# Side-chain swaps in a nanobody against a DUF2922 protein

The target was a DUF2922 domain-containing protein from *Loigolactobacillus*: MVKTLTLRLHSGEQLILEQVHNVQVITDDAVINTTARNFFNIGAAEQYIITSSCGHTKLHRNDIASVVVN

The starting nanobody, numbered sequentially rather than by an antibody scheme, was: QVQLQESGGGLVQAGGSLRLSCAASGRTSSIKTVGWFRQAPGKEREFVAAINWNGGTTYDADSVKGRFAISRDNAKNTVYLQMNSLKPEDTAVYYCAASRYYTTGRYEDDYDYWGQGTQVTVSS

This is the structural model for those sequences.
Amino acid sequence: MVKTLTLRLHSGEQLILEQVHNVQVITDDAVINTTARNFFNIGAAEQYIITSSCGHTKLHRNDIASVVVN
Amino acid sequence: QVQLQESGGGLVQAGGSLRLSCAASGRTSSIKTVGWFRQAPGKEREFVAAINWNGGTTYDADSVKGRFAISRDNAKNTVYLQMNSLKPEDTAVYYCAASRYYTTGRYEDDYDYWGQGTQVTVSS
């Protein structure tokens, strides 16, 4: 099941990523594949690679202010 | 597999303008973000501006906001940096960089390919 992610950045920018199939969570010592619903709960995350209908989006955890999953 | 070639650098008086070009070749379908960085003598390389390949979303550093504009020509795999109201502190080597990811563009470690750089010198 695929989801839409709405990401609000600290810059004020909003990103909408449709048909999210996978989120790769990059931590200091691991790479974890997870879902749109669970990725933002992984506490040691530094970066994410989000696979969606538009392709692969790379984001730094510290840039993200909030996430809404539909 | 992607090569980037900058052009358009040179010497210009303060208050003047230059337009830099970044021509991409090779497997250009993999490019999702193009950015410009600059490095002045004795300073760390810093972000200038970036553009995403699909929606044309742009990002720019506060130090250049309102003076520089990044744009692209989709048909020619070329990205431009229009630099207006140039100041001596804009003097630097300007680098074009490309990422296979859509990004906010500001982090060097998001970029997979780098050009050789072009010198911009702004005289007072």
């Amino acid at each position: 099941m695929v989801k839409t992610l709405t990401l609000r950045l600290h810059s004020g920018e909003q990103l909408i990523l449709e048909q999210v199939h996978n989120v790769q969570v990059i931590t200091d010592d691991a790479v974890i594949n997870t879902t749109a619903r669970n990725f933002f709960n992984i506490g040691a995350a530094e970066q994410y690679i989000i696979t969606s209908s538009c392709g692969h989006t790379k984001l730094h955890r510290n840039d993200i202010a909030s996430v809404v999953v539909n | 597999q992607v090569q980037l070639q900058e052009s358009g650098g040179g010497l210009v008086q303060a208050g003047g303008s230059l337009r830099l070009s970044c021509a991409a070749s090779g497997r250009t379908s993999s490019i999702k973000t193009v950015g410009w960085f600059r490095q002045a003598p004795g300073k760390e390389r810093e972000f200038v501006a970036a553009i995403n390949w699909n929606g044309g979303t742009t990002y720019d550093a506060d130090s250049v906001k309102g003076r520089f504009a990044i744009s692209r020509d989709n048909a020619k795999n070329t990205v431009y940096l229009q630099m207006n109201s140039l100041k001596p502190e804009d003097t630097a080597v300007y680098y074009c960089a490309a990422s296979r990811y859509y990004t906010t563009g500001r982090y060097e470690d998001d970029y997979d390919y780098w050009g050789q750089g072009t010198q911009v010198t702004v005289s007072s």

All structures and binding effects here were computed from modelled interfaces, not measured.

## CDR3 and the target's strand around Lys58

The first mutant was p.Tyr102Phe, in the binder's CDR3. Tyr102 rested against the target's Cys54 and Thr57, and its backbone hydrogen-bonded to those of His56 and Lys58. Following the swap, the binder was predicted to bind about as strongly as before, so the starting design stayed. Phenylalanine kept all these contacts, suggesting that the hydroxyl added little.

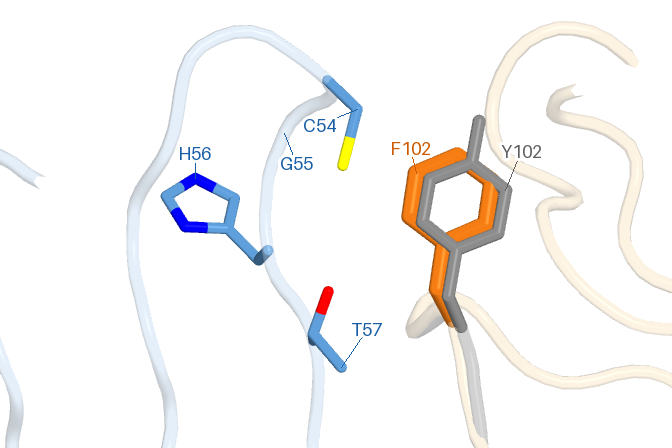
p.Tyr102Phe, with the old side chain in gray, the new one in orange, and target residues Cys54 to Thr57 in blue. The close-ups each come from a single predicted structure, whose polar contacts are dashed; the description keeps to bonds found in a majority of the models.

Next came p.Asp109Tyr, at a CDR3 aspartate that only grazed the target's Gln47, Lys58 and His60. As I read the prediction, this was a loss for binding, and it was dropped. The binder could no longer be placed reliably. A small acid may suit the neighbourhood of Lys58 and His60 better than a bulky ring.

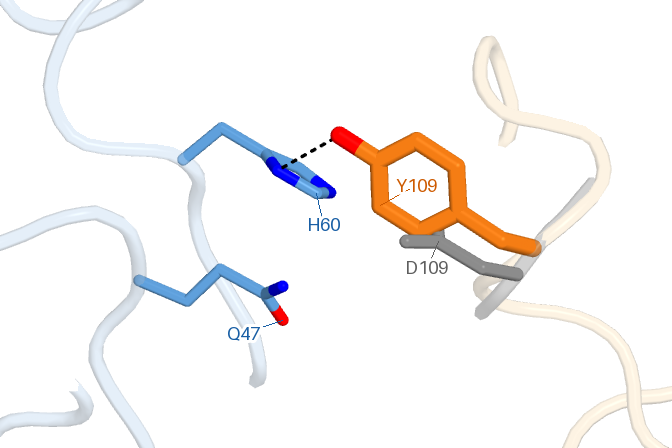
p.Asp109Tyr, shown with the target's Gln47 and His60.

The swap p.Tyr101Glu replaced a CDR3 ring that lay against the target's Ile49, His56 and Lys58. The model suggested that it hindered recognition, and tyrosine stayed. No dependable arrangement emerged. Glutamate might have paired with the lysine, but this patch probably needs a broad surface over the isoleucine, the histidine ring and the lysine's hydrocarbon stem.

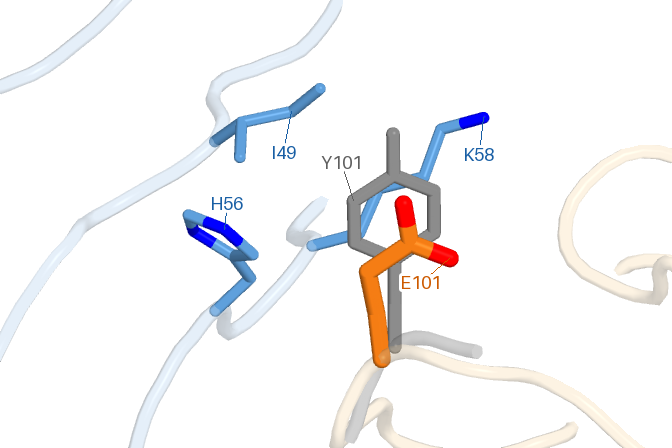
p.Tyr101Glu beside the target's Ile49, His56 and Lys58.

In p.Tyr107Arg, the CDR3 residue replaced had leaned on the target's His60 and Asp63, hydrogen-bonding to the latter. When evaluated computationally, the swap neither clearly helped nor hurt binding, and it was not adopted. Arginine still lay against His60 and formed a salt bridge with Asp63. Like tyrosine, it offers reach, a flat group and a hydrogen-bond donor, which may explain the tie.

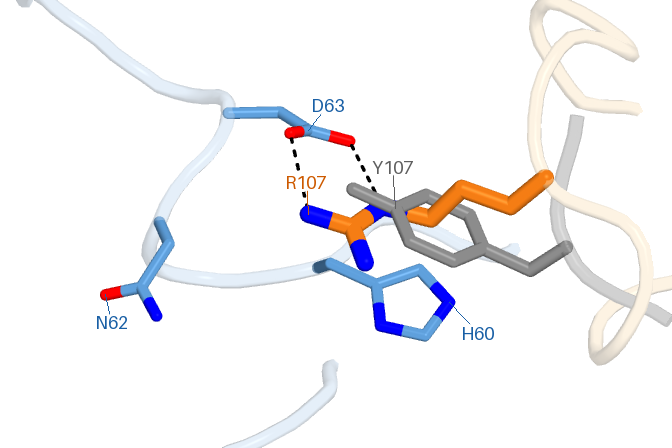
p.Tyr107Arg with the target's His60, Asn62 and Asp63.

## The patch around the target's Leu9 and Glu13

The mutant p.Tyr102Trp + p.Thr104Trp changed both the tyrosine by the target's Cys54 and Thr57 and a CDR3 threonine that just brushed its Leu9, Leu59 and Asp63. The pair was a predicted loss for binding and was discarded. Trp102 kept the backbone bonds, touched Cys54 and hydrogen-bonded to its backbone, but left Thr57. Trp104 spread across the target's Leu9, Glu13, Leu15, Thr57 and Leu59. The added contact did not pay off; perhaps two such large rings fitted awkwardly, though neither could be blamed individually.

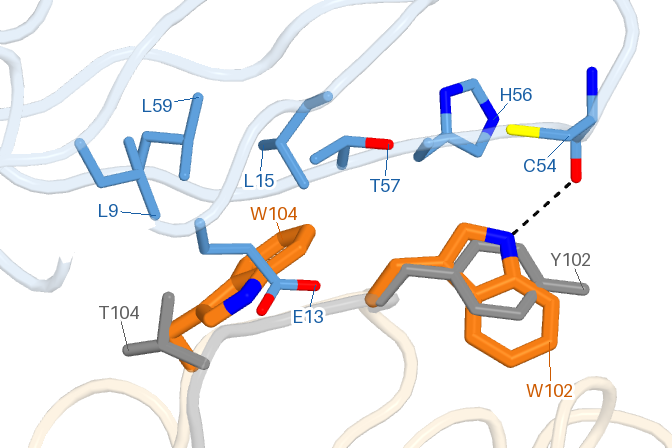
p.Tyr102Trp + p.Thr104Trp among target residues including Leu9, Glu13, Leu15, Cys54 and Thr57.

The same tyrosine and lightly engaged threonine were changed in p.Tyr102Ile + p.Thr104Arg. This variant was predicted to be affinity-enhancing and became the best design so far. Ile102 preserved the tyrosine's contacts, backbone bonds included. Arg104 lay along the target's Leu9 and Leu59 and formed salt bridges with its Glu13 and Asp63. A greasy stem with a positive tip plausibly suits leucines flanked by acids, but this mutant could not divide the credit between the swaps.

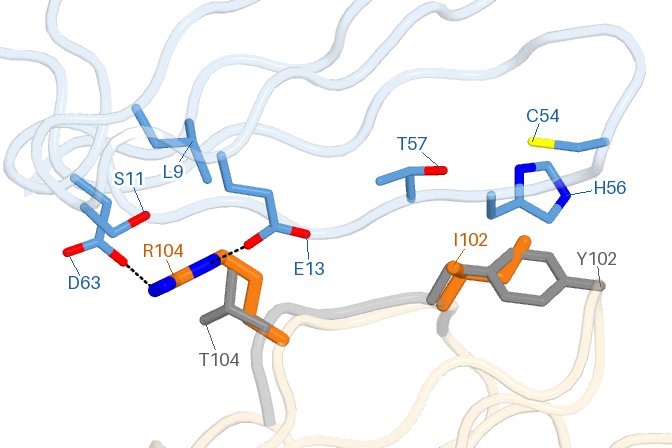
p.Tyr102Ile + p.Thr104Arg with target residues including Leu9, Glu13, Cys54, Thr57 and Asp63.

## Along the target from Cys54 to Asp63

The swap p.Asp110Leu removed a CDR3 carboxylate that made a salt bridge with the target's Lys58 and a hydrogen bond with its His60. Afterwards the binder was expected to bind much more weakly, so aspartate stayed. The model found no convincing way to dock it. Leucine is similar in size but can make neither interaction, which pointed to polar pairing as this position's job.

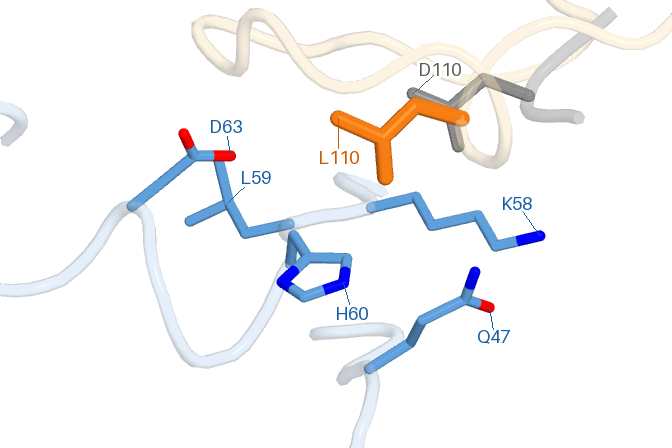
p.Asp110Leu near the target's Gln47, Lys58, Leu59, His60 and Asp63.

With p.Ile102Tyr, the original residue replaced the isoleucine touching the target's Cys54 and Thr57, while the binder's Arg104 remained. I read the computed result as a loss for binding, and isoleucine was retained. Tyrosine kept the backbone bonds but lacked the side-chain packing, and Arg104 lost its bridge to the target's Asp63. Isoleucine therefore mattered, at least alongside Arg104, perhaps because a compact, branched residue lets both positions settle.

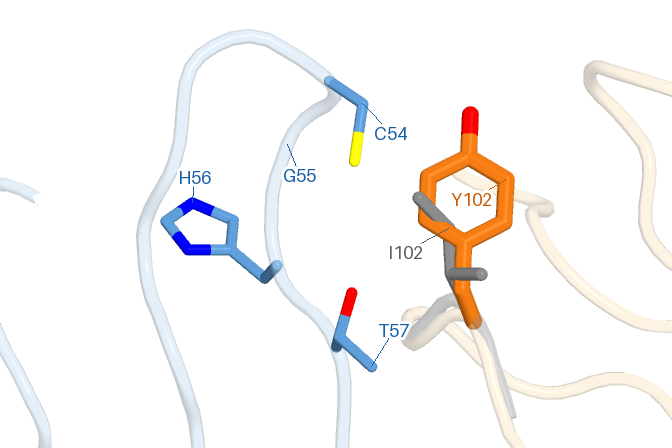
p.Ile102Tyr beside the target's Cys54, Gly55, His56 and Thr57.

Then p.Tyr107Ser shortened the side chain that spanned the target's His60 and Asp63. The model suggested that this severely hindered recognition, and it was rejected. The complex became too uncertain to read contacts from. Serine has a hydroxyl too, but presumably cannot carry it as far as Asp63 or cover His60.

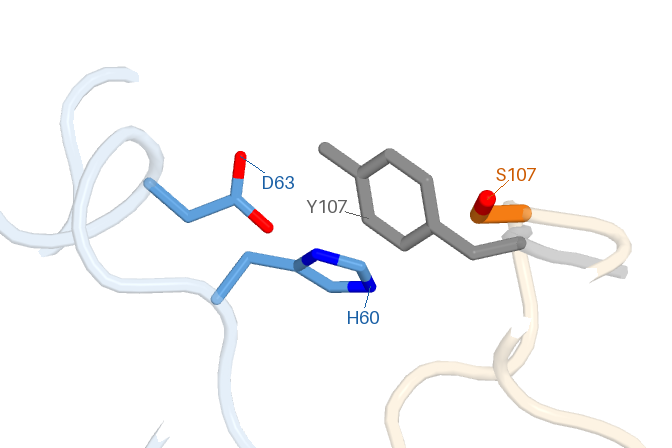
p.Tyr107Ser with the target's His60 and Asp63.

## CDR1 and the rim of the interface

The mutant p.Lys32Ala altered a CDR1 lysine that had no persistent contact with the target. In the computed evaluation it helped binding, and it joined Ile102 and Arg104 in the best design so far. Alanine made no steady contact either, although the binder's Ile102 now also touched the target's Gly55. An indirect effect on CDR3 is possible, but the contacts did not really explain the gain.

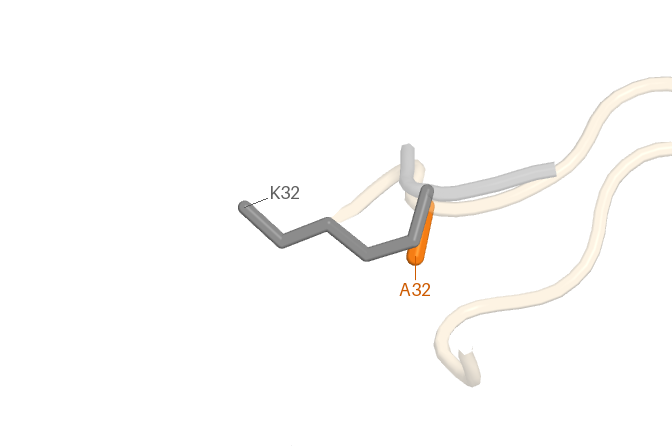
p.Lys32Ala, with no target residue close enough to be drawn.

The swap p.Asp109Arg reversed the charge of a binder residue that by now hydrogen-bonded to the target's Gln47. It was a modelled loss for binding and was left behind. Arginine instead touched and hydrogen-bonded to the target's His60, which the binder's Asp110 also leaned against. As with tyrosine here, extra bulk or the missing negative charge near the target's Lys58 may have been the cost.

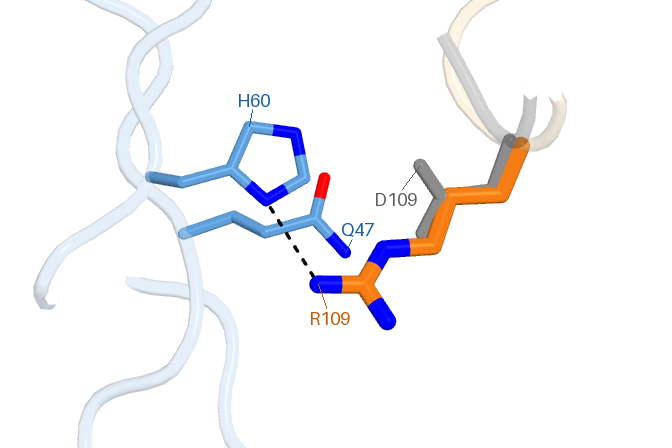
p.Asp109Arg beside the target's Gln47 and His60.

## The CDR3 contact residues and CDR2

In p.Tyr101Asp + p.Tyr107Arg, two binder rings were replaced, one lying on the target's Ile49, His56 and Lys58, the other on its His60 and Asp63. The variant was predicted to be strongly affinity-lowering and was dropped. Its position on the target was unresolved. I suspect Asp101, since glutamate there had been unfavorable and Arg107 tolerated, but both those tests used the starting design.

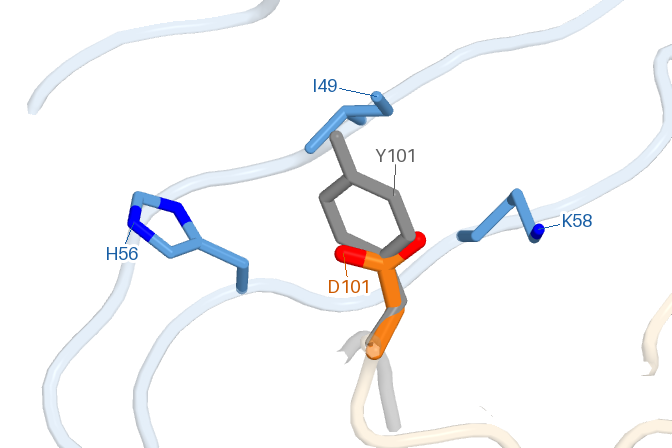
p.Tyr101Asp from this double mutant, with the target's Ile49, His56 and Lys58.

The pair p.Ile102Met + p.Tyr107Asp changed the isoleucine against the target's Cys54, Gly55 and Thr57, and the tyrosine bonded to its Asp63. Following these swaps, predicted binding was far weaker, and neither was kept. The model gave no trustworthy complex. An aspartate facing Asp63 would probably be repelled, besides being short, while methionine's own effect could not be separated out.

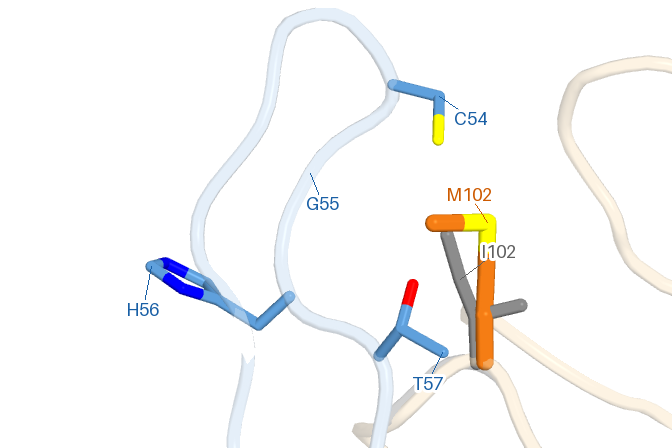
p.Ile102Met from this double mutant, with the target's Cys54 to Thr57.

The mutant p.Tyr59Lys + p.Ile102Asp combined a CDR2 tyrosine, hydrogen-bonded to the target's Glu13, with that same isoleucine. To my eye the prediction showed a loss for binding, so both were set aside. Lys59 formed a salt bridge with Glu13, while Asp102 kept only the backbone bonds. The binder's Arg104 gained contact with the target's Leu15 and Leu59 but lost a hydrogen bond to Ser11. The binder's Arg106 bridged to the target's Asp63, and its Asp109 let go of Gln47. Lost packing at position 102 may have outweighed the new charge pairs, though neither swap was tested alone.

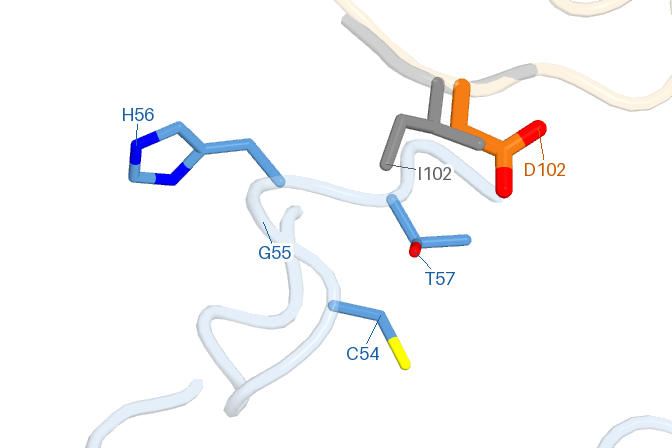
p.Ile102Asp from this double mutant, with the target's Cys54 to Thr57.

Next, p.Tyr107Gln put an amide in place of the ring by the target's His60 and Asp63. Our model suggested that recognition suffered badly, and tyrosine stayed. No credible binding geometry was found. Glutamine can donate hydrogen bonds, so that ability alone seemed insufficient; it lacks both tyrosine's ring and arginine's reach and charge.

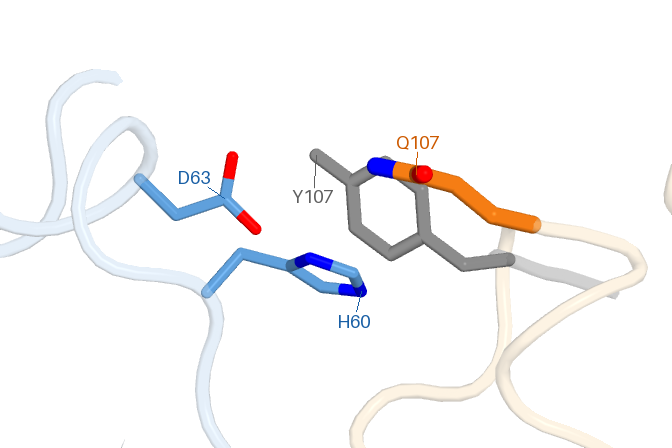
p.Tyr107Gln beside the target's His60 and Asp63.

## Around the target's Lys58 and His60

The swap p.Thr103Leu changed a CDR3 threonine that only skimmed the target's Lys58. On evaluation it was predicted to help binding, and it was added to the best design so far. Leucine settled against Lys58, probably covering the lysine's hydrocarbon stem while leaving its charge available to the binder's Asp110. The binder's Arg104 and Asp110 also gained packing against the target's Leu15 and His60, respectively. Hydrogen bonds from Arg104 to the target's Ser11 and from Asp109 to its Gln47 disappeared, apparently an affordable price.

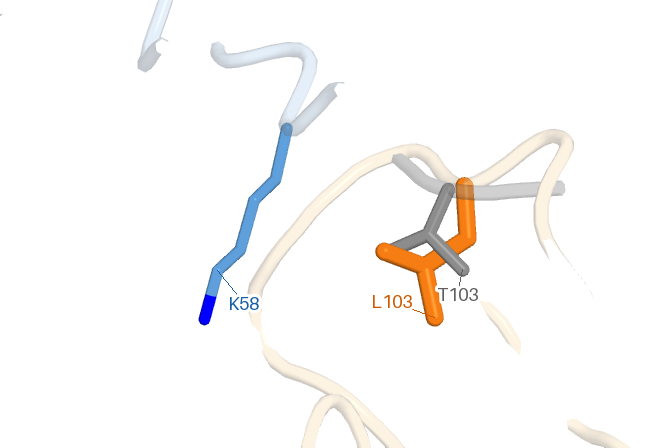
p.Thr103Leu with the target's Lys58.

In p.Leu103Gln + p.Tyr107Thr, polar residues replaced the leucine on the target's Lys58 and the tyrosine on its His60 and Asp63. The pair was a large computed loss for binding and was not taken forward. The binder had no well-defined placement. Threonine probably fell short as serine had, and glutamine may have covered the lysine less well, but their shares were unknown.

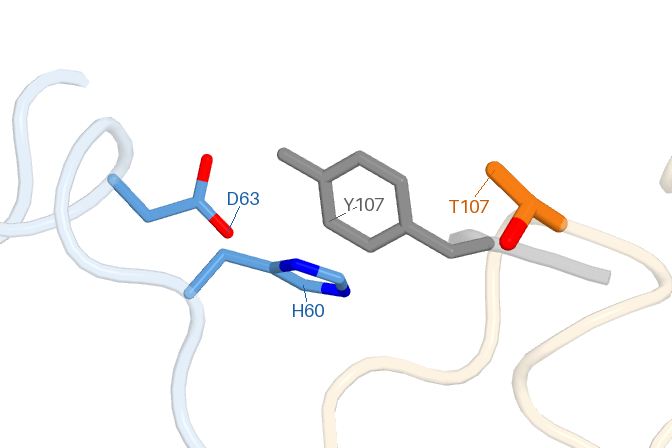
p.Tyr107Thr from this double mutant, with the target's His60 and Asp63.

The mutant p.Arg104Gln + p.Asp110Tyr removed two binder charges. Arg104 had lain against the target's Leu9, Glu13 and Leu15, bridging to Glu13, while Asp110 had held its Lys58 and His60. The variant was predicted to be sharply affinity-lowering and was rejected. The model could not seat it with any assurance. Neither new residue can form a salt bridge, a likely explanation, though losing Asp110 alone had already been very costly.

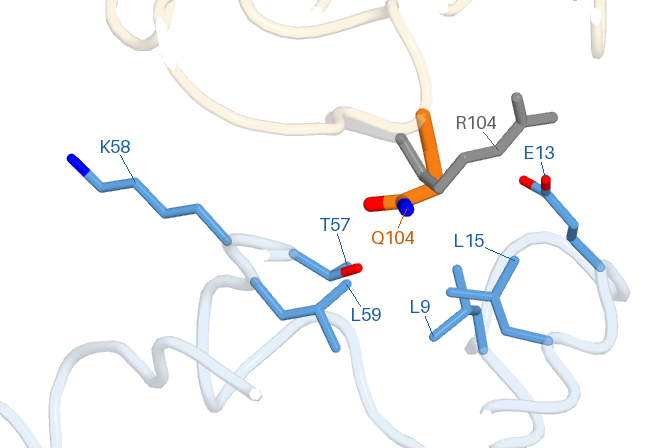
p.Arg104Gln from this double mutant, with target residues including Leu9, Glu13 and Leu15.

## What this target wants from a binder

The best design overall carried p.Lys32Ala + p.Tyr102Ile + p.Thr103Leu + p.Thr104Arg. It was predicted to bind far better than the start, with a confidently modelled interface.

Its sequence was: QVQLQESGGGLVQAGGSLRLSCAASGRTSSIATVGWFRQAPGKEREFVAAINWNGGTTYDADSVKGRFAISRDNAKNTVYLQMNSLKPEDTAVYYCAASRYILRGRYEDDYDYWGQGTQVTVSS

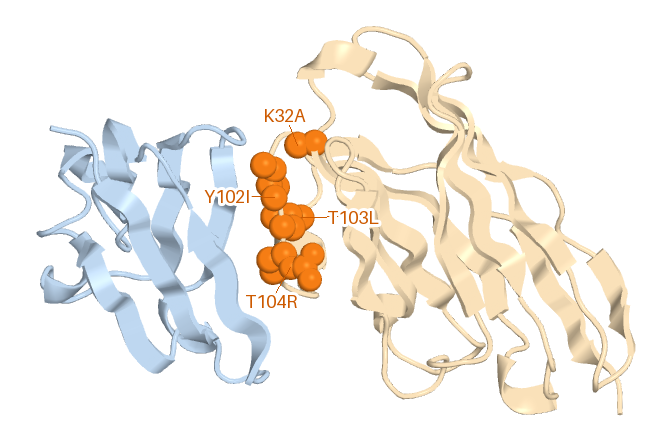
The whole final complex, with the target in pale blue, the binder in pale orange and the side chains that differ from the start as orange spheres.

The predictions favored a CDR3 that pairs its backbone with the target's His56 and Lys58 through position 102, where compact, hydrophobic isoleucine also met Cys54, Gly55 and Thr57. Around the target's Lys58, they favored the binder's Tyr101, reaching to Ile49 and His56, Leu103 for nonpolar cover, and Asp110 for the salt bridge and a bond to His60. Binder position 107 needed a long, flat hydrogen-bond donor for the target's His60 and Asp63: tyrosine, or arginine in the starting design. Arg104 appeared well matched to the target's Leu9, Leu15 and Glu13, though its contribution was never isolated. Alanine was preferred to lysine at binder position 32, for unclear reasons.

In the binder, the predictions argued against acids at 101, serine or glutamine at 107, large replacements for Asp109, paired tryptophans at 102 and 104, and giving up the carboxylate at 110.